# Side-chain preferences at the interface of a minibinder with a Streptomyces bL12 domain protein

The surface covered by the binder had two adjoining parts. One was a helical face of leucines and alanines, bordered by a tryptophan and an arginine. The other was a strand carrying neighbouring glutamates, with an aspartate in a nearby loop. Both belonged to the target, a large ribosomal subunit protein bL12 C-terminal domain-containing protein from Streptomyces.

Target sequence: MEEPDFAVVLTGWAGDSRREVIGVLRAVTGLSAWRSALLLSAAPAPVVEEVPFETAVRAAASLRAAGAGADVVCGWCARTLPPDGRPLSPGPCASRHWSAADCRASRSRGAARQARAPERPSCEG

Starting minibinder of 93 residues: DPDFDAFIRALRQADVVEIRHAGYRIRWDLRGRTLNGSVRNPRGELLVELDGVTKASARDARRALRHALRANGVPKETAFRALISFTIMMRRQ

Modelled complex:
């Protein structure tokens, strides 16, 4: 795995936005309305997991636009991306699978792709 | 829905929870700051076992749980219930 996957954590919602948030959850997860309502009631909870960076950022933006709180979390370092889109700091991610060139959440402008030196001990995949 | 509310309440309050769905049995046992659990198929065979999950290991354990449920062909609805109940139980730490 040369770059991290990401998760979106639903952190809360305004009471009058429940219907809109459920609609976004259905669109981003593919779950039924009932399962999306259950997921909402279980918040804070991961609602999208093991997705590319851009997918996670778009899903979180959609949830926020509907009146929910949403965090994007890096699958390697477990850190939450700043909501203003700034890179993670300190970067890069502290994962043995991490490469500075491959961590989009930790990339700053001009980051090089040269640091692809992952350790390969036994770990889950 | 009273079944829904009872489900959430049990996960937030009880130290031992068993969820039965589609013949599968999902069991959680919260002991202080650690969670133990298992998933058994309709034949009673152990498919997944989680021992001593802490707040620090919860993310890796959840990932392993999701992958094991998929690898064992657990129906999507049953896997959803296992994963959401794990998340709620782990939040109590």
């Amino acid at each position: 795995m040369e770059e991290p996957d990401f998760a979106v954590v639903l952190t809360g919602w305004a009471g009058d936005s429940r219907r809109e948030v459920i609609g976004v959850l259905r669109a981003v997860t593919g779950l039924s309305a009932w399962r999306s309502a259950l997921l909402l009631s279980a918040a804070p909870a991961p609602v999208v997991e093991e997705v590319p960076f851009e997918t996670a950022v778009r899903a979180a933006a959609s949830l926020r636009a509907a009146g929910a709180g949403a965090d994007v979390v890096c699958g390697w370092c477990a850190r939450t991306l700043p909501p203003d889109g700034r890179p993670l700091s300190p970067g890069p991610c502290a994962s043995r699978h991490w490469s500075a060139a491959d961590c989009r959440a930790s990339r700053s402008r001009g980051a090089a792709r040269q640091a692809r030196a992952p350790e390969r001990p036994s770990c889950e995949g | 829905d009273p079944d829904f509310d009872a489900f959430i309440r049990a996960l937030r309050q009880a130290d031992v929870v068993e969820i039965r769905h589609a013949g599968y049995r999902i069991r959680w046992d919260l002991r202080g700051r650690t969670l133990n659990g298992s998933v058994r198929n309709p034949r009673g065979e152990l498919l997944v076992e989680l021992d001593g999950v802490t707040k620090a290991s919860a993310r890796d354990a959840r990932r392993a749980l999701r992958h094991a449920l998929r690898a064992n062909g657990v129906p999507k609805e049953t896997a959803f219930r296992a994963l959401i109940s794990f998340t709620i139980m782990m939040r109590r730490q």

Nothing was measured in the laboratory; every structure and outcome described here was computed.

In the starting design, binder helices 1 and 3 lay against the helical face, with Phe4, Ile8, Phe80 and Ile84 gathered around target Leu38, and binder Glu77 paired with target Arg35. Binder helix 2 presented Arg62, Arg63, Arg66 and His67 to the acidic patch of target Asp5, Glu49 and Glu50. Each variant was made from the best design so far and compared with it, and its changes were carried forward only if it ranked higher.

## Polar contacts of helices 2 and 3

The H67Y/R91W variant was predicted to bind the target far less avidly than the starting design. Binder His67 had rested against target Glu50 and hydrogen-bonded to it, while binder Arg91 had donated hydrogen bonds to the backbone of target Ala42 and Pro44. The variant could not be placed reliably on the target, so its contacts were unknown. Tryptophan cannot reproduce the spread of donors on an arginine, and tyrosine holds its polar group farther out than histidine does. Either change, or both, could have been responsible.

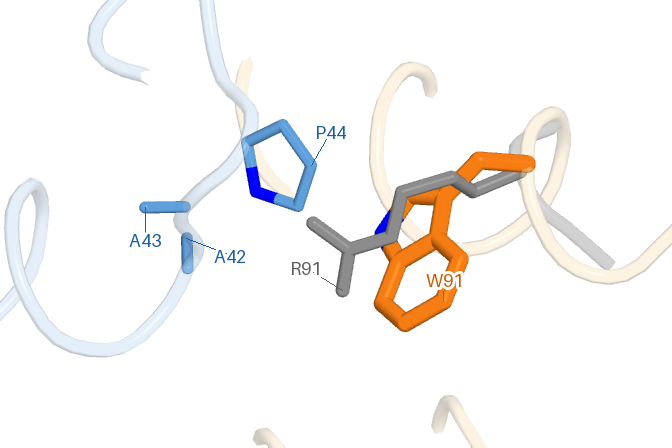
R91W near target Ala42, Ala43 and Pro44, with the variant laid onto the earlier pose, the old side chain in gray, the new one in orange and target residues in blue. Dashes in these pictures mark polar contacts in a single prediction; the description keeps to bonds found in a majority of the models.

## The helical face around target Leu38 and Arg35

The predicted effect of F4I/I84F was that binding became neither stronger nor weaker. Binder Phe4 had touched target Leu38 and Ser41, whereas the smaller, branched Ile4 sat against Trp34, Ala37 and Leu38, about a turn earlier on the target helix. In binder helix 3, Phe84 met target Leu38, Leu39 and Ala42, just as isoleucine had. One hydrophobic arrangement had apparently been traded for another of similar worth, and neither change was kept from this design.

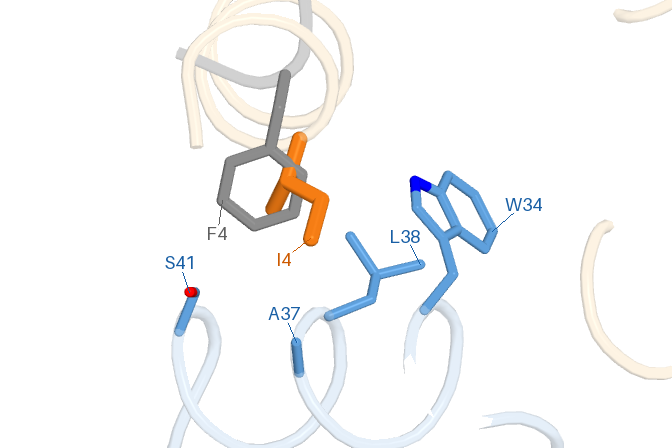
F4I beside target Trp34, Ala37, Leu38 and Ser41.

On its own, I84F was expected to leave the binder holding the target about as tightly as before. The ring again took over the contacts of isoleucine with target Leu38, Leu39 and Ala42, suggesting that the site had room for a larger nonpolar group but gained little from it. Elsewhere, binder Glu77 ceased to pack against target Arg35, and binder Arg81 came close to that same arginine, bringing like charges together.

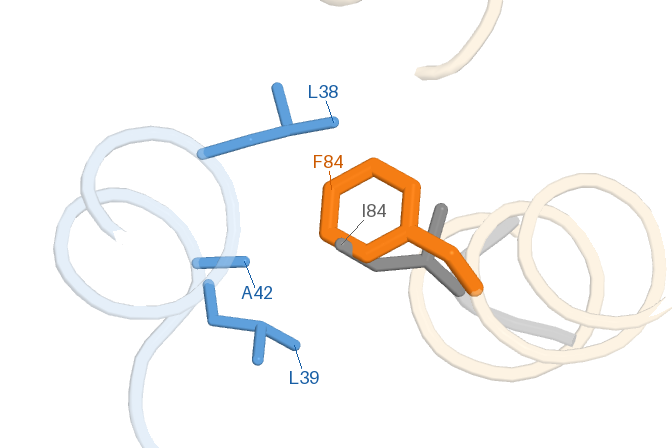
I84F beside target Leu38, Leu39 and Ala42.

With E77Q, the binder was predicted to bind the target about equally well. Glu77, in binder helix 3, had formed a salt bridge with target Arg35. The neutral glutamine still lay along the arginine and accepted a hydrogen bond from it, which may have made up for the lost charge pair. Binder Arg81 once more approached target Arg35. The starting design remained the best so far.

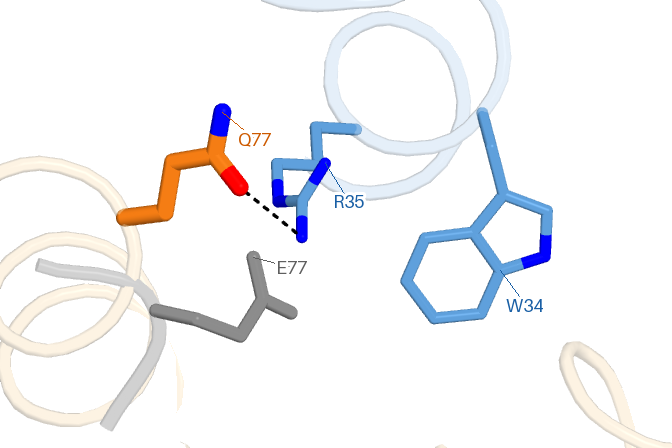
E77Q with target Trp34 and Arg35.

## Helix 2 and the acidic strand

The D60N/R66Q variant was computed to bind far less avidly than the best design so far. Both changes fell in binder helix 2, where Asp60 had only grazed target Glu124 but Arg66 had stretched across target Glu49 and Glu50, forming salt bridges with them. No dependable binding arrangement emerged for the variant. Removing a positive charge from between the glutamates was the more plausible cause, although it was not separated from D60N.

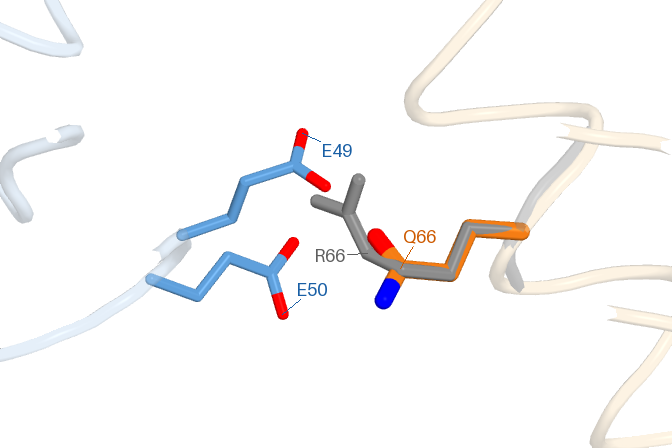
R66Q with target Glu49 and Glu50, the variant superimposed on the earlier pose.

## Helices 1 and 3 along the target helix

The modelled effect of F4I/I8M was that binding became stronger. Binder Ile4 again settled against target Trp34, Ala37 and Leu38. A turn along helix 1, Ile8 had reached only target Leu38, while the longer, flexible Met8 extended to Ser41 and Ala42 as well, so that the pair covered more of the target helix. The earlier neutral result with F4I/I84F pointed toward methionine as the source of the gain, but the changes may have worked together. Both were carried forward.

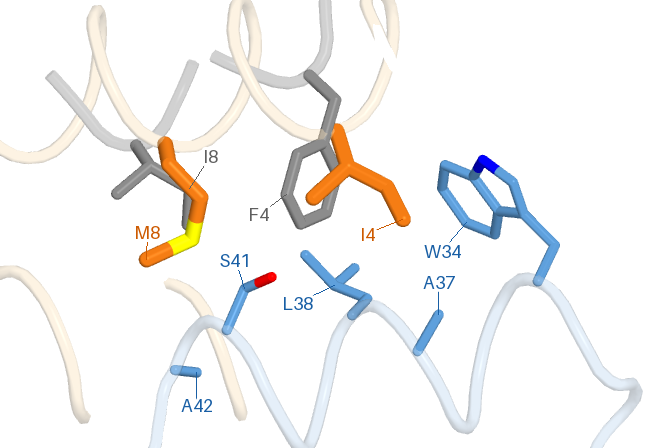
F4I/I8M along target Trp34, Ala37, Leu38, Ser41 and Ala42.

K76I/I84Y was predicted to leave the binder holding the target much less tightly. In binder helix 3, Lys76 had made no consistent contact, whereas Ile84 had nestled among target Leu38, Leu39 and Ala42. The position of the variant on the target was too uncertain to interpret. Since phenylalanine had been tolerated at position 84, the cost may have come from pushing the tyrosine hydroxyl into a nonpolar site. An effect of K76I, or of the altered helix 1, could not be excluded.

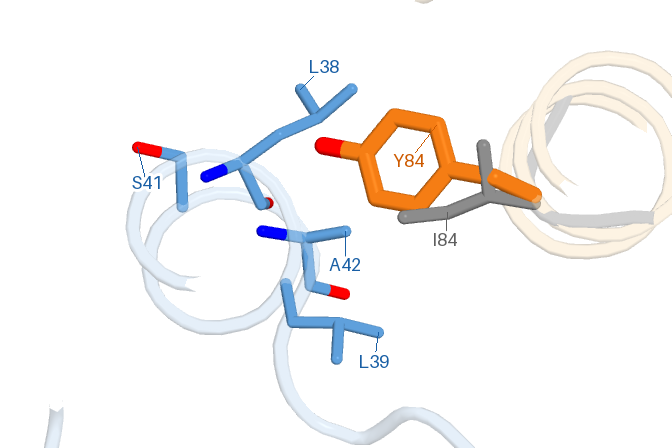
I84Y near target Leu38, Leu39, Ser41 and Ala42, with the variant placed on the earlier pose.

When R81L was made, the binder was expected to bind the target far better. Arg81, in binder helix 3, had leaned on target Trp34, and Leu81 only brushed Trp34, Arg35 and Leu38, so new packing hardly accounted for so large a gain. Charge offered a likelier explanation. Binder Arg81 had come near target Arg35 in earlier variants, and leucine would remove any repulsion between them. Binder His21 also gained a hydrogen bond to target Arg35. R81L was retained along with F4I/I8M.

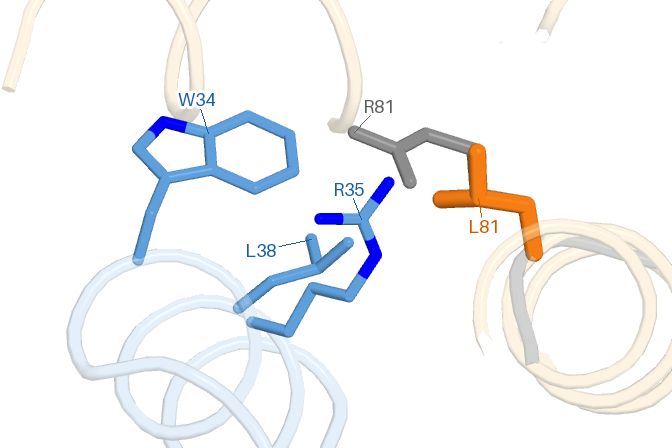
R81L with target Trp34, Arg35 and Leu38, the old binder laid onto the new pose.

## The strand at target Pro46 and Glu49

The R62F variant was predicted to bind much less avidly than the best design so far. Arg62, in binder helix 2, had lain against target Pro46 and formed a salt bridge with target Glu49. Phenylalanine touched both residues but could not pair with the carboxylate, suggesting that the charge mattered more than contact alone. Helix 1 was also affected, as binder Met8 lost touch with target Ser41 and binder Arg12 lost its hydrogen bond to the backbone of that serine.

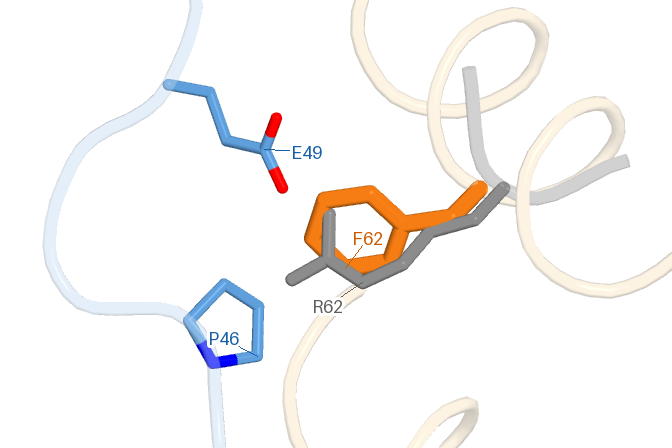
R62F beside target Pro46 and Glu49.

## The surface from target Trp34 to Ala42

The computed effect of M8A was that binding became weaker. Binder Met8 had spanned target Leu38, Ser41 and Ala42, whereas alanine scarcely reached Ser41, and the binder shifted on the target. Alanine suits a helix well, so the loss was more readily attributed to missing packing than to a disturbed fold. This supported the view that position 8 benefited from a long side chain.

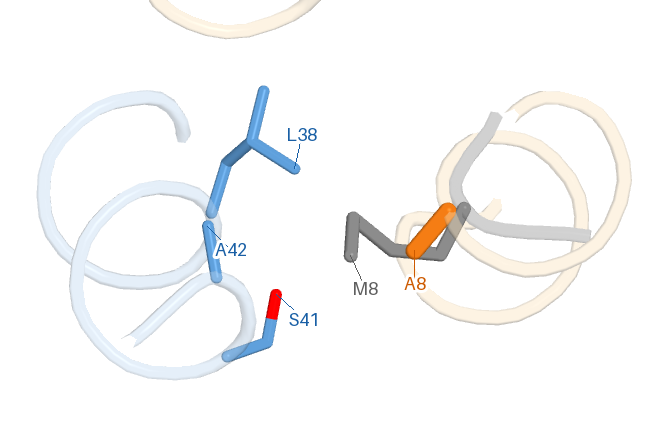
M8A opposite target Leu38, Ser41 and Ala42.

I84H was expected to leave the binder attached far less tightly. In the best design so far, binder Ile84 rested on target Ala42; histidine lay against target Leu38 instead. Size alone was an unlikely cause, given the earlier tolerance of phenylalanine. More probably, the polar imidazole nitrogens were poorly satisfied on this hydrocarbon surface, an interpretation that also fitted the design containing Tyr84.

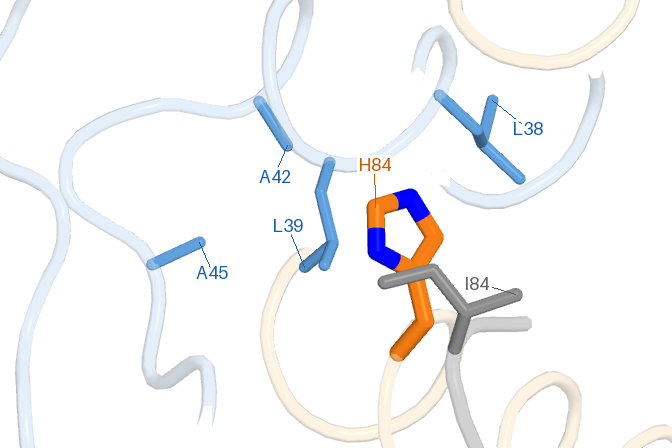
I84H among target Leu38, Leu39, Ala42 and Ala45.

With I4P, the binder was predicted to bind the target worse. Proline kept the contacts of binder Ile4 with target Trp34 and Leu38 but lost Ala37, and the binder moved. Its Asp1 and Pro2 came to lie against target Trp34, with a hydrogen bond from the Pro2 backbone, yet these additions evidently did not compensate. The short reach and constrained backbone of proline may have altered how the start of helix 1 was seated.

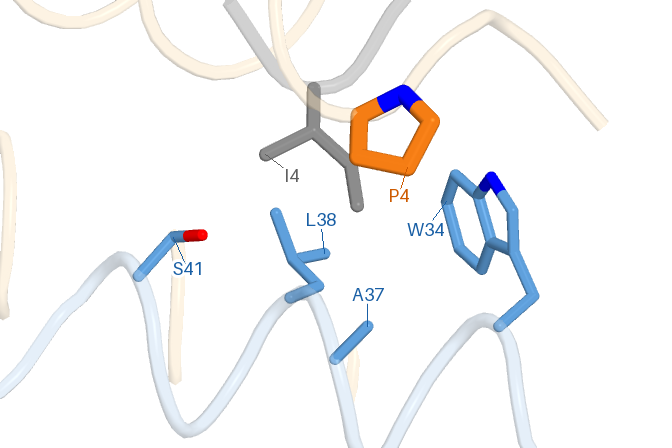
I4P with target Trp34, Ala37, Leu38 and Ser41.

The H21D variant was modelled as binding more avidly than the best design so far. His21, in binder strand 1, had hydrogen-bonded to target Arg35, and aspartate turned this into a salt bridge. Binder Glu77 additionally gained contact with target Leu31 and a hydrogen bond to the backbone of target Ser32. As with R81L, making the surroundings of target Arg35 less positive appeared to help. H21D was carried forward.

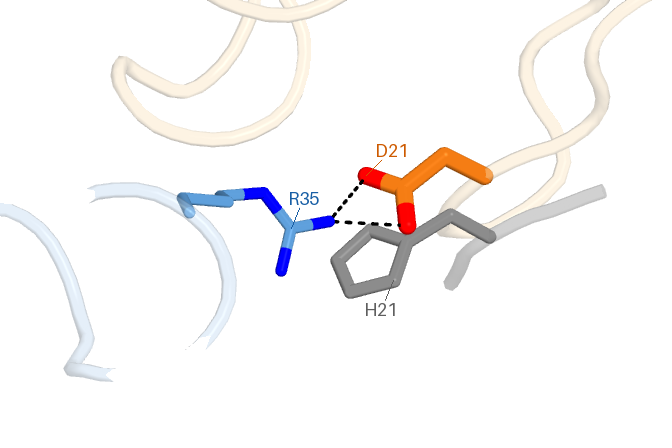
H21D facing target Arg35.

## A binder loop, strand 4 and helix 2

The expected effect of L46P was that binding grew neither stronger nor weaker. Neither leucine nor proline at this binder loop position made lasting contact with the target, and loops often accommodate proline more easily than helices do. Binder Lys76 picked up a contact with target Leu31 without evident benefit, and the change was not kept.

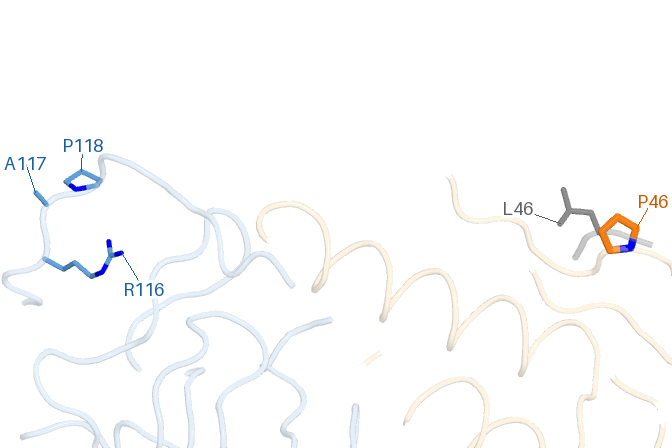
Binder change L46P with target Arg116, Ala117 and Pro118.

E49N/R70N was predicted to leave the binder holding the target about as tightly as before. Binder position 49, in strand 4, had no regular target partner as either glutamate or asparagine. Arg70, in binder helix 2, had formed a salt bridge with target Glu50, which Asn70 gave up. That bridge may have been dispensable because other helix 2 residues also served Glu50, although offsetting effects of the paired changes remained possible. Neither was retained.

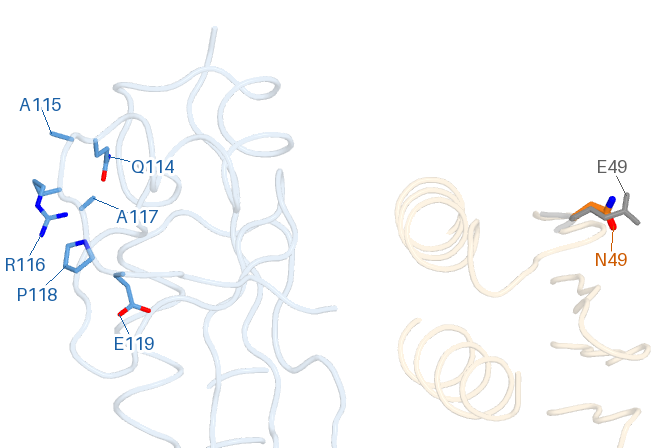
Binder change E49N with the target segment from Gln114 to Glu119.

When S57D was made, the binder was computed to bind the target about equally well. Neither serine nor aspartate at this position in binder helix 2 engaged the target consistently. The binder shifted, for reasons the contacts did not reveal, but the added charge was presumably too far from the acidic patch to matter. The change was not carried forward.

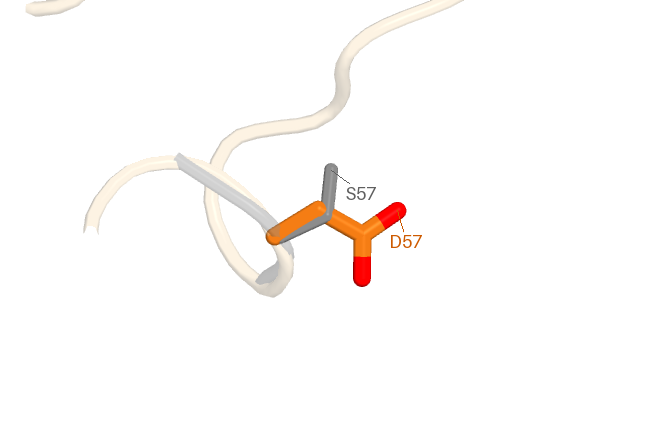
S57D with the old binder laid onto the new pose and no target residue near enough to be drawn.

## The interface as a whole

The best design overall carried F4I/I8M/H21D/R81L. It ranked far above the starting design, and its interface was predicted with confidence.

Final sequence: DPDIDAFMRALRQADVVEIRDAGYRIRWDLRGRTLNGSVRNPRGELLVELDGVTKASARDARRALRHALRANGVPKETAFLALISFTIMMRRQ

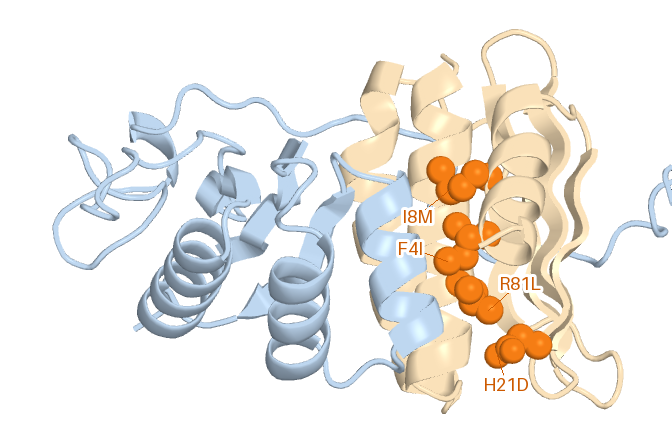
The final complex, with the target in pale blue, the binder in pale orange and the side chains of F4I/I8M/H21D/R81L as orange spheres.

On the target's helical face, from Trp34 to Ala42, the predictions favored nonpolar side chains with enough reach to cover the surface. Binder Ile4, Phe7, Met8, Phe80, Ile84 and Ile88 supplied this packing, although positions 7, 80 and 88 were never varied. Positions 4 and 84 accepted isoleucine or phenylalanine, and position 8 did well with methionine. Proline at 4, alanine at 8 and a polar ring at 84 were the choices to avoid.

Around that face, the predictions favored complementary charge. Target Arg35 was best met by an acid at binder position 21, a hydrogen-bond acceptor such as glutamate or glutamine at 77, and leucine in place of a positive residue at 81. The target's acidic patch called for a basic helix 2, most clearly Arg62 and probably Arg66, while Arg70 appeared dispensable. Binder His67 and Arg91, tested only together, were best left as hydrogen-bond donors to target Glu50 and to the backbone of target Ala42 and Pro44, respectively. The favored binder was thus nonpolar over target Leu38 and Ala42, negative beside Arg35, and positive opposite Glu49 and Glu50.